Designing a minibinder against CheD

The surface this binder covers is made mostly of loops, which present hydrophobic side chains, backbone polar groups and scattered charges. It belongs to a probable chemoreceptor glutamine deamidase, CheD, from Erysipelotrichaceae. All structures here are predicted, and effects on binding are computed from them rather than measured.

Target: MKEVVARPGELVIAQQDGIITSYALGSSLGICLYDKEKRVGGYVNSILPENPGAQQNAKYVGDAVMMLYHAMQRYAVHDHQLYAKIIGGAKLFLLPDEDRSKEVGRANIQAAYAALTRLHIPIEGEDVGDMYGRTLHFHIETGIVYIETGNRYVYHI

Starting binder: MKLSKSFSSEEVSEEILNFLEKLAKYLGNKYLQKFVASVRKQPSDEYKRQLIRELVAEFYVYVKDSDKEAVKELDKALDVLDDIDDDDDDDD

Here is the predicted structure of the unmutated complex.
């Protein structure tokens, strides 16, 4: 097995027995795309929901989904169904109820829903929101994402 | 906000926090003011920079529809913070 650590905003593609690790997801959103038949997976961790400018950048969730989708096409996922998992989007700074639509984690989650829906990519698993950080390990051989929290709880989606 | 590439990571953190404090006061938002104060009290290290990054993202979304100039400054701050973390990873 070969492990690759994905840095924030870095698109990572792995195949077969690869493992993609992403540390310390707070309000940022980890986005996994997976081709079950080819055993190819892609990952990016993005911190902002929407790009205010014209130049594409993976730090924005919407751009990251599109960039990841296109990068996956180069790895023989042409007419194959892709599946998504999303992780993160925590509330690290609690705003009052009237401002909850302005929470960055919530905005990131909603940007991912919009982009994945536009691409017709179903979400097979999600572990989003709440008030704690997450670390994940995306195992390409199985498509399973293992998640650790601050108290070393390990579970999977 | 004035961010120089010659600033130390500590100087970058302080400058960003000062901008956020000023912005929170201008907005009249007590929650944002308390968030800035809380992060400022953290020990100066990589964890504090991560919290500052999170806080900048919170302000970004909070003002994205009402203050385009603040959005530009916050976006720039994230780029600077990401550059620092890349350099630290390479060195250590």
């Amino acid at each position: 097995m070969k492990e690759v650590v994905a840095r924030p905003g870095e698109l990572v593609i792995a195949q077969q027995d690869g493992i993609i690790t992403s540390y310390a997801l707070g309000s940022s959103l980890g986005i996994c795309l997976y081709d079950k038949e080819k055993r190819v997976g892609g990952y990016v961790n993005s911190i902002l929901p929407e790009n205010p400018g014209a130049q594409q950048n993976a730090k924005y969730v919407g751009d990251a989904v599109m960039m990841l989708y296109h990068a996956m096409q180069r790895y023989a996922v042409h007419d194959h169904q892709l599946y998504a998992k999303i992780i993160g989007g925590a509330k690290l700074f609690l705003l009052p109820d009237e401002d909850r639509s302005k929470e960055v984690g919530r905005a990131n989650i909603q940007a991912a829903y919009a982009a994945l829906t536009r691409l017709h990519i179903p979400i097979e698993g999600e572990d989003v929101g709440d008030m704690y950080g997450r670390t994940l390990h995306f195992h390409i051989e199985t498509g399973i994402v293992y998640i650790e929290t601050g108290n070393r709880y390990v579970y999977h989606i | 906000m004035k961010l120089s590439k010659s600033f130390s990571s500590e100087e970058v953190s302080e400058e960003i926090l000062n901008f956020l404090e000023k912005l929170a006061k201008y907005l009249g938002n007590k929650y944002l003011q308390k968030f800035v104060a809380s992060v400022r009290k953290q020990p100066s290290d990589e964890y504090k920079r991560q919290l500052i990054r999170e806080l900048v993202a919170e302000f970004y979304v909070y003002v994205k529809d009402s203050d385009k100039e603040a959005v530009k400054e916050l976006d720039k701050a994230l780029d600077v913070l990401d550059d620092i973390d890349d350099d630290d990873d390479d060195d250590d």

Binder helix 3 runs across the site, between target segments Ile47–Pro52 and Leu92–Val104. Helix 2 meets target Phe93–Pro96, helix 4 reaches target Lys59, and an acidic tail lies near target Arg7. Every change is in the binder, and each mutant is built from and compared with the template, the best design so far.

1. Problem: What does Tyr31Phe, in helix 2, do to binding? Solution: Predicted binding is unchanged, and the template stays. Either ring rests on target Pro96, so the tyrosine hydroxyl appears dispensable.

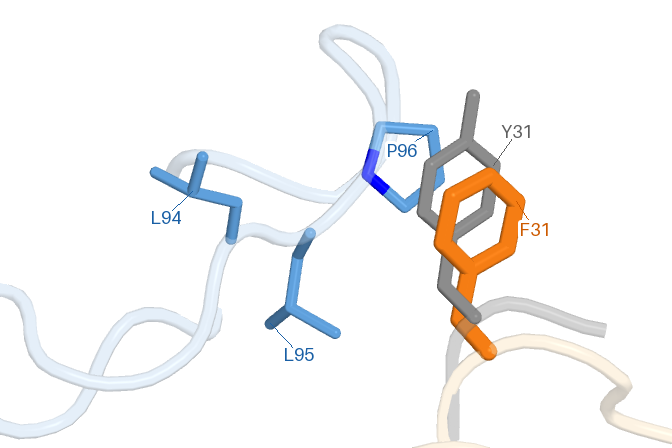
Tyr31Phe beside target Leu94, Leu95 and Pro96, with the old side chain gray, the new one orange and target residues blue. Dashes in these pictures mark polar contacts in a single prediction; the description keeps to bonds found in a majority of the models.

2. Problem: How does a mutant with Leu32Met, Tyr60Glu and Asp75Glu, spanning helices 2 to 4, fare? Solution: It is a much poorer predicted binder and is discarded. No reliable pose emerges, leaving its contacts unknown. In the template, Leu32 only grazes target Leu95, while Asp75 bonds to target Lys59 and Tyr60. The binder's own Tyr60 lies against target Leu48 and Pro52 and hydrogen-bonds to the Glu50 backbone. Replacing that ring with a charge is a plausible, unproven culprit.

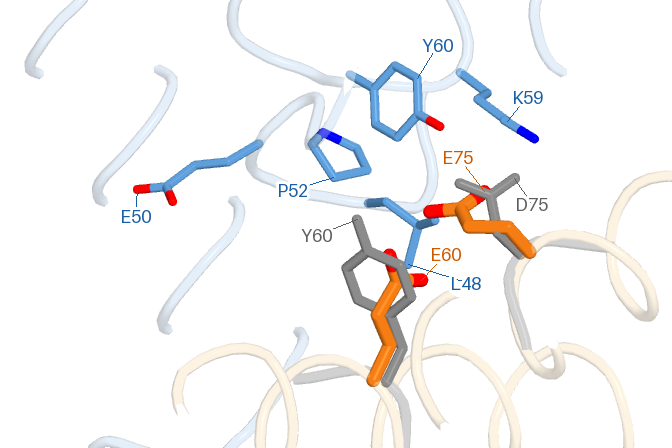
Tyr60Glu and Asp75Glu, overlaid on the template's pose, with target Leu48, Glu50, Pro52, Lys59 and Tyr60.

3. Problem: What follows from Glu58Gln in helix 3? Solution: The change is predicted to strengthen binding, and this mutant becomes the template. Glu58 lay against target Phe93 and Val104. Gln58 still touches Val104 and adds hydrogen bonds to the backbone of target Lys102 and Val104. An amide can donate as well as accept hydrogen bonds, and avoids burying a charge, which probably explains the gain.

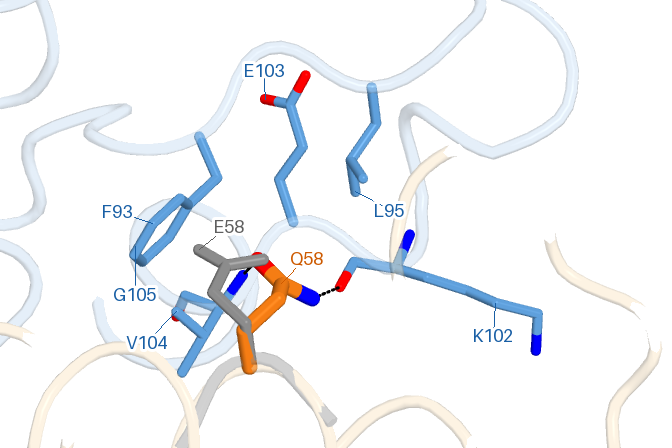
Glu58Gln with target Phe93, Leu95 and Lys102 through Gly105.

4. Problem: Does Asp86Glu, in the tail, alter binding? Solution: Computed binding holds level, so Asp86 stays. Its salt bridge to target Arg7 dwindles to a glancing contact with glutamate, suggesting that this pairing contributes little.

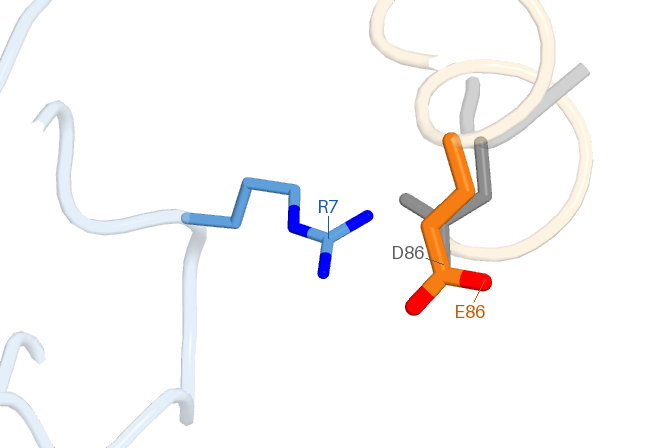
Asp86Glu near target Arg7.

5. Problem: What happens when Leu55Val and Gln58Asp, in helix 3, accompany Asp86Glu? Solution: Computed binding goes down sharply, and the mutant is dropped. Val55 loses leucine's contact with target Phe93. Asp58 trades the backbone hydrogen bonds for a salt bridge to target Lys91, and Glu86 rests on target Arg7. Since Asp86Glu alone was neutral, the shortened helix 3 side chains are the likelier cause.

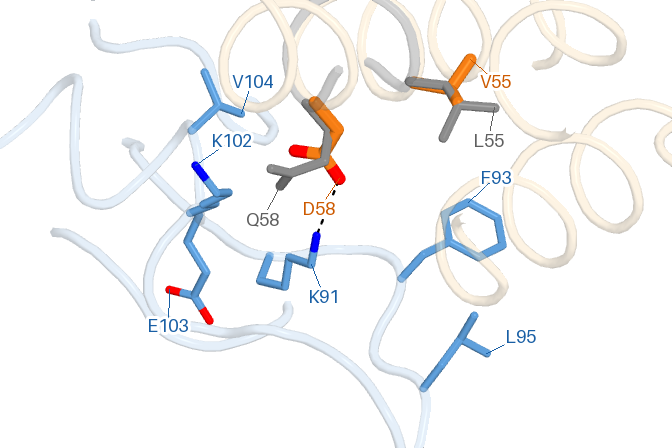
Gln58Asp and Leu55Val with target Lys91, Phe93, Leu95 and Val104.

6. Problem: What is the joint effect of Phe35Ser, Glu54Asp and Leu78Ile, in helices 2, 3 and 4? Solution: Predicted binding is improved, and all three enter the template. Phe35 covered target Phe93, Leu94 and Leu95. Ser35 touches only Phe93, but binder Tyr31 now reaches Leu94 and Leu95, and binder Leu32 settles on Leu95. Asp54 keeps the hydrogen bond to the target Ser27 backbone while losing the one to its side chain. Residue 78 shifts from target Leu48 to Ile47. Removing the bulky ring may let helix 2 fit more closely, though no single change can be credited.

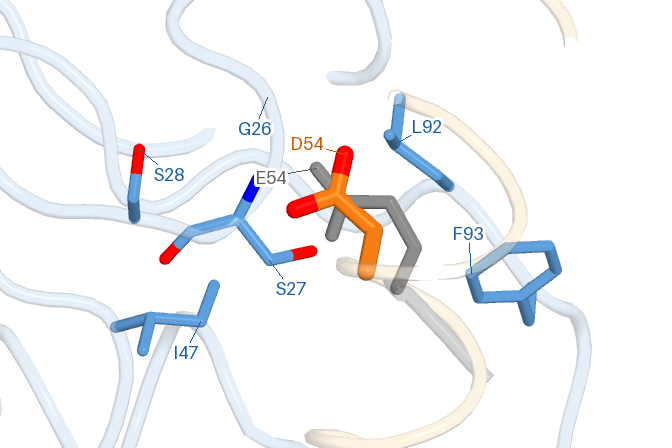
Glu54Asp with target Gly26, Ser27, Ser28, Ile47, Leu92 and Phe93.

7. Problem: How does Asp86Lys, a charge reversal in the tail, affect binding? Solution: Predicted binding is about the same, and the change is not kept. In this template Asp86 has no persistent target contact, whereas Lys86 lies against target Arg7. Tolerance of either charge suggests a peripheral position.

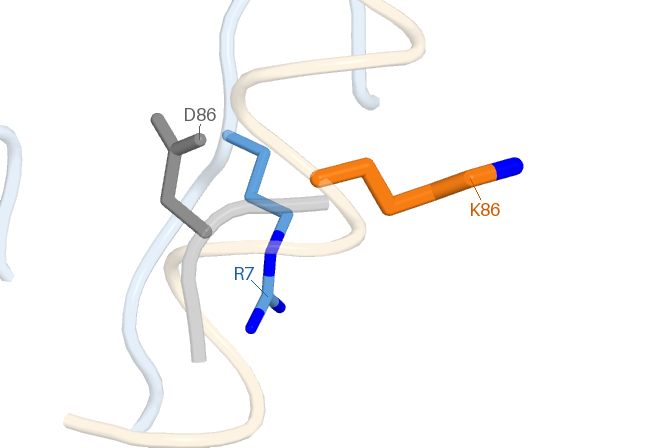
Asp86Lys near target Arg7, with the old binder overlaid on the new pose.

8. Problem: What comes of Leu55Met and Gln58Tyr in helix 3, with Asp79Tyr in helix 4? Solution: The set is predicted to impair binding severely and is left behind. Met55 still meets target Phe93. Tyr58 contacts target Phe93 and Leu95 but lacks glutamine's backbone hydrogen bonds. Tyr79 replaces the salt bridge to target Lys59 with simple packing and a hydrogen bond to target Asn57. The new contacts apparently cannot repay the lost polar ones.

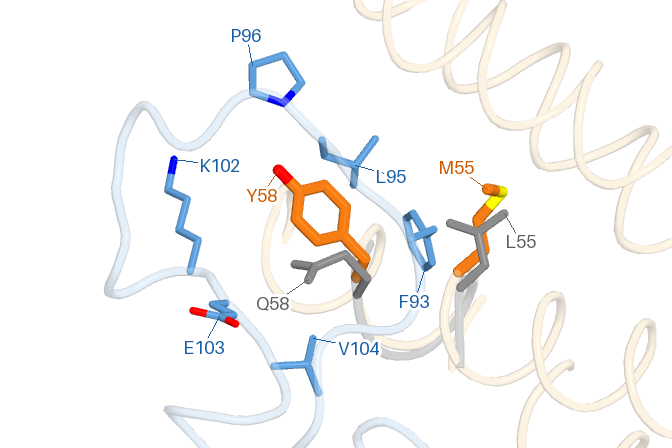
Gln58Tyr and Leu55Met with target Phe93, Leu95, Pro96, Lys102 and Val104.

9. Problem: How do Tyr31Trp, Gln58Trp and Asp79Gln perform together? Solution: Predicted binding is greatly reduced, and the template stands. The model cannot place this mutant with confidence. Tryptophan may be too bulky where Gln58 met the target backbone, and neutral Gln79 cannot form a salt bridge to target Lys59. Trp31 might also disturb the packing on target Leu94–Pro96.

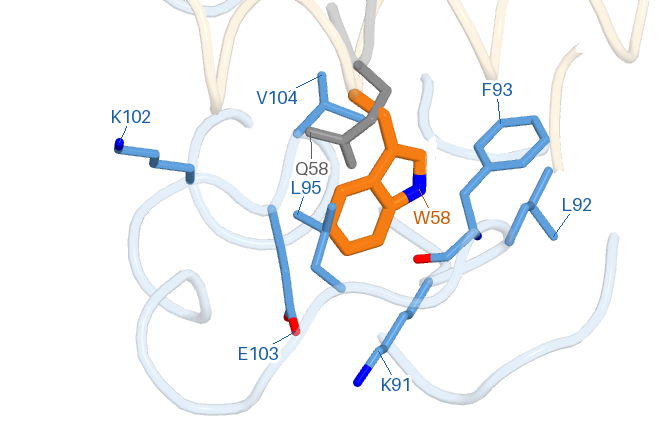
Gln58Trp, overlaid on the template's pose, with target Lys91, Phe93, Leu95, Lys102 and Val104.

10. Problem: What does Tyr31Asp do in helix 2? Solution: Computed binding barely moves, and Tyr31 remains. Aspartate still touches target Leu94 and Pro96, though no longer Leu95. The position seems exposed enough to accept a charge and has no evident need for a ring.

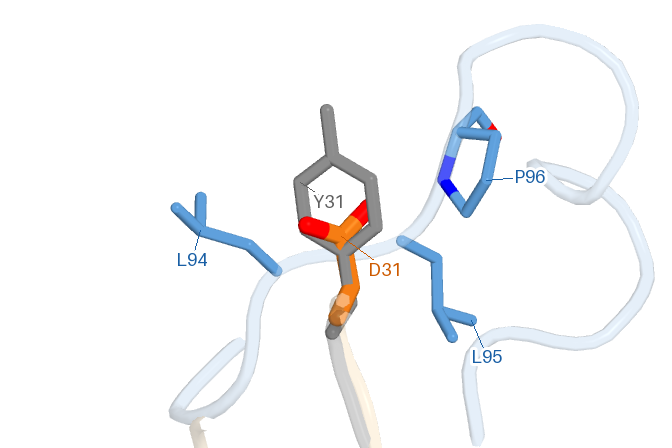
Tyr31Asp beside target Leu94, Leu95 and Pro96.

11. Problem: How does helix 3 respond to Asp54Asn, Ala57Val and Tyr60Thr? Solution: Together they are predicted to weaken binding greatly, so none is retained. Asn54 bonds to both backbone and side chain of target Ser27. Val57 extends alanine's contact with target Ile47 to Leu48 and Val104. Thr60 keeps target Leu48 but loses the bond to the Glu50 backbone. Meanwhile binder Val39 and Gln58 leave target Phe93. Crowding at 57 or losing the ring at 60 could be responsible, but the contacts do not settle it.

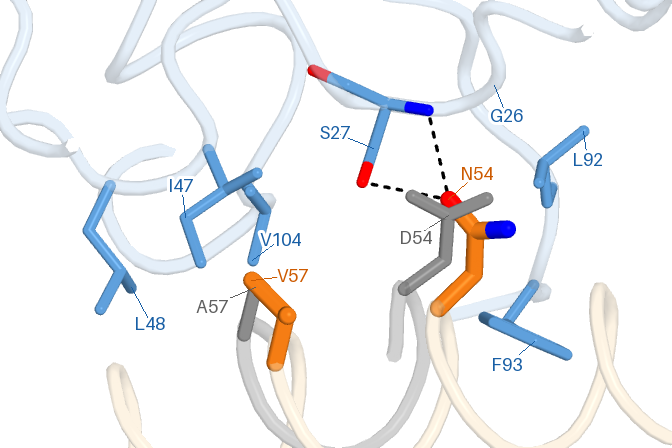
Asp54Asn and Ala57Val with target Gly26, Ser27, Ile47, Leu48, Phe93 and Val104.

12. Problem: What results from Tyr31Phe and Val39Ile in helix 2, plus Tyr60Phe in helix 3? Solution: Predicted binding is essentially unchanged, as is the template. Phe31 and Ile39 keep their predecessors' contacts, with target Leu94–Pro96 and Phe93 respectively. Phe60 gives up the hydrogen bond to target Glu50 but lies along Leu48, Pro49, Glu50 and Pro52. Set beside the threonine and glutamate mutants, this suggests that the ring matters more than its hydroxyl.

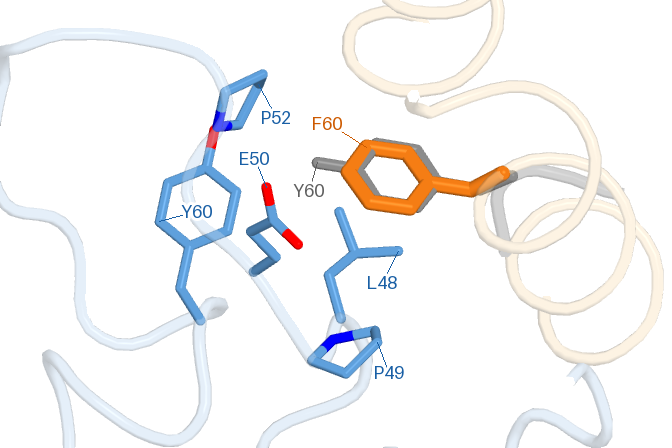
Tyr60Phe with target Leu48, Pro49, Glu50, Pro52 and Tyr60.

13. Problem: What effect has Asp85His, in the tail? Solution: The mutant is an equally good predicted binder and is not adopted. Asp85 has no lasting target partner, while His85 hydrogen-bonds to target Arg7. A bond from an exposed, probably mobile tail may be worth little.

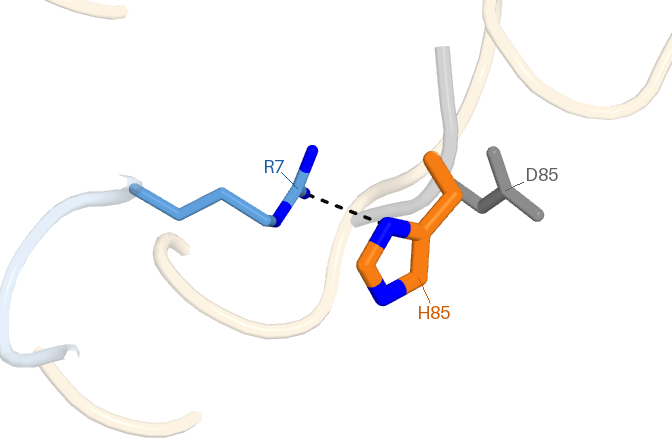
Asp85His near target Arg7.

14. Problem: Does Asp82Met, in helix 4, shift binding? Solution: Computed binding stays about level, and Asp82 remains. Aspartate only brushes target Pro8, whereas methionine reaches target Ile47 and Lys59. However, binder Ala57 loses Ile47 and Gln58 loses target Phe93, so gains and losses may cancel.

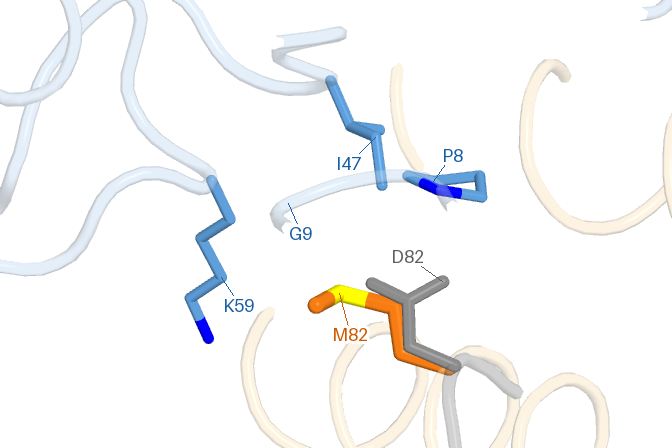
Asp82Met with target Pro8, Gly9, Ile47 and Lys59.

15. Problem: Where do Gln50Asn, Leu55Arg and Tyr62Asn, all in helix 3, leave the design? Solution: Computed binding goes down, and the mutant is set aside. Asn50 retreats from target Ala24. Arg55 keeps contact with target Phe93 but brings a charge to a hydrophobic spot. Tyr62 touched target Leu95, Asp99 and Lys102 and hydrogen-bonded to Asp99, whereas Asn62 merely skims Lys102. Any of these could contribute.

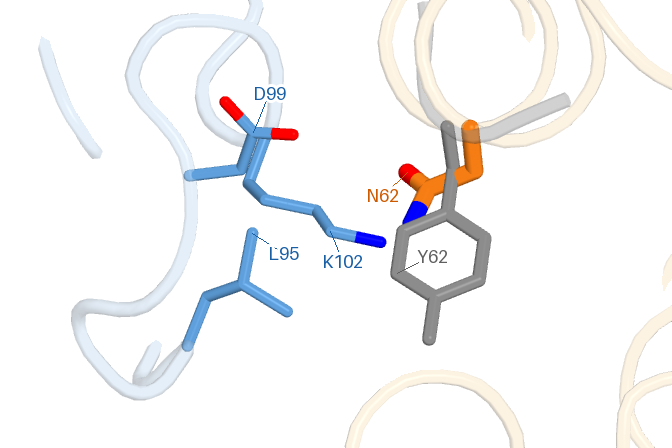
Tyr62Asn with target Leu95, Asp99 and Lys102.

16. Problem: What does Tyr62Val do by itself? Solution: Predicted binding is comparable, and Tyr62 stays. Valine retains only the contact with target Leu95, so the bond to target Asp99 appears optional. The previous mutant's loss more likely reflects its other changes, or asparagine's failure to pack against Leu95.

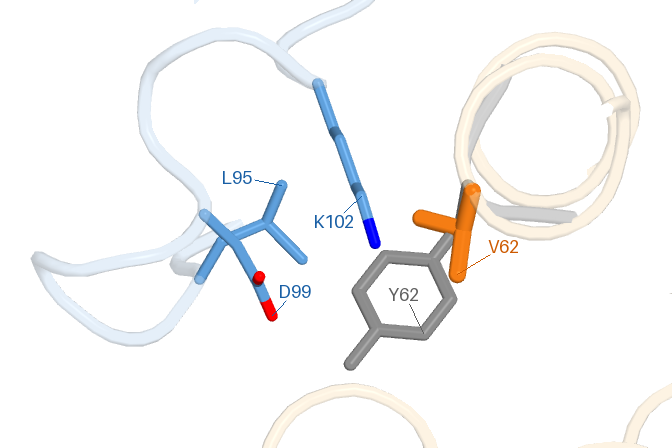
Tyr62Val with target Leu95, Asp99 and Lys102.

17. Problem: How does Tyr47Glu, in helix 3, affect binding? Solution: No clear difference in binding is predicted, and the change is not carried forward. Neither side chain makes regular contact with the target, and small contact shifts elsewhere have no evident net effect.

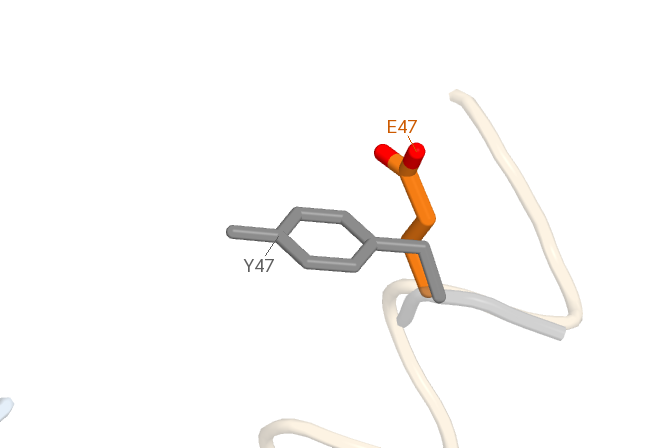
Tyr47Glu, with no target residue near enough to be drawn.

The best design is mutant 6, carrying Phe35Ser, Glu54Asp, Glu58Gln and Leu78Ile. It is a better predicted binder than the starting design, and its interface is modelled with confidence.

Final binder: MKLSKSFSSEEVSEEILNFLEKLAKYLGNKYLQKSVASVRKQPSDEYKRQLIRDLVAQFYVYVKDSDKEAVKELDKAIDVLDDIDDDDDDDD

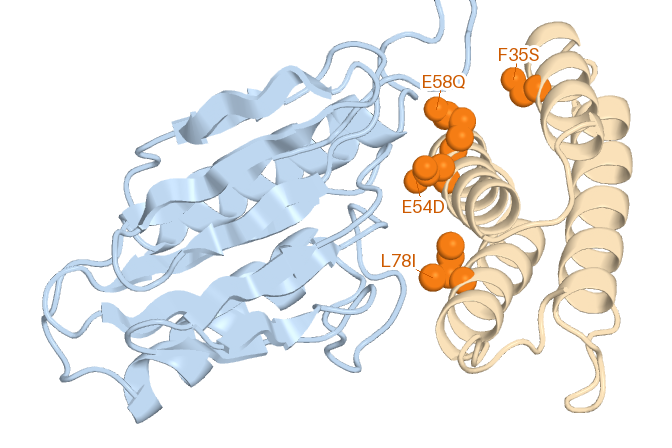
The final complex, with the target pale blue, the binder pale orange and side chains that differ from the start as orange spheres.

Against this target, the predictions favor an interface centred on binder helix 3. The clearest preference is glutamine at 58, hydrogen-bonding to the backbone of target Lys102 and Val104. Glutamate does less well there, and every mutant with aspartate or an aromatic at 58 fares much worse.

Other preferences are inferred from combined changes. They are Leu55 against target Phe93, a small Ala57 by target Ile47, an aromatic ring at 60 along target Leu48–Pro52, and Asp75 and Asp79 facing target Lys59. Ser35, Asp54 by target Ser27, and Ile78 are favored as a set. Binder Val61, lying between target Pro49 and Val104, is untested.

Binder positions 31, 47, 62, 82, 85 and 86 tolerate substitution, and tail contacts with target Arg7 bring no predicted gain. The changes to avoid are those that give up the amide at 58, the ring at 60, the leucine at 55 or the acid at 79, even when new contacts appear in exchange.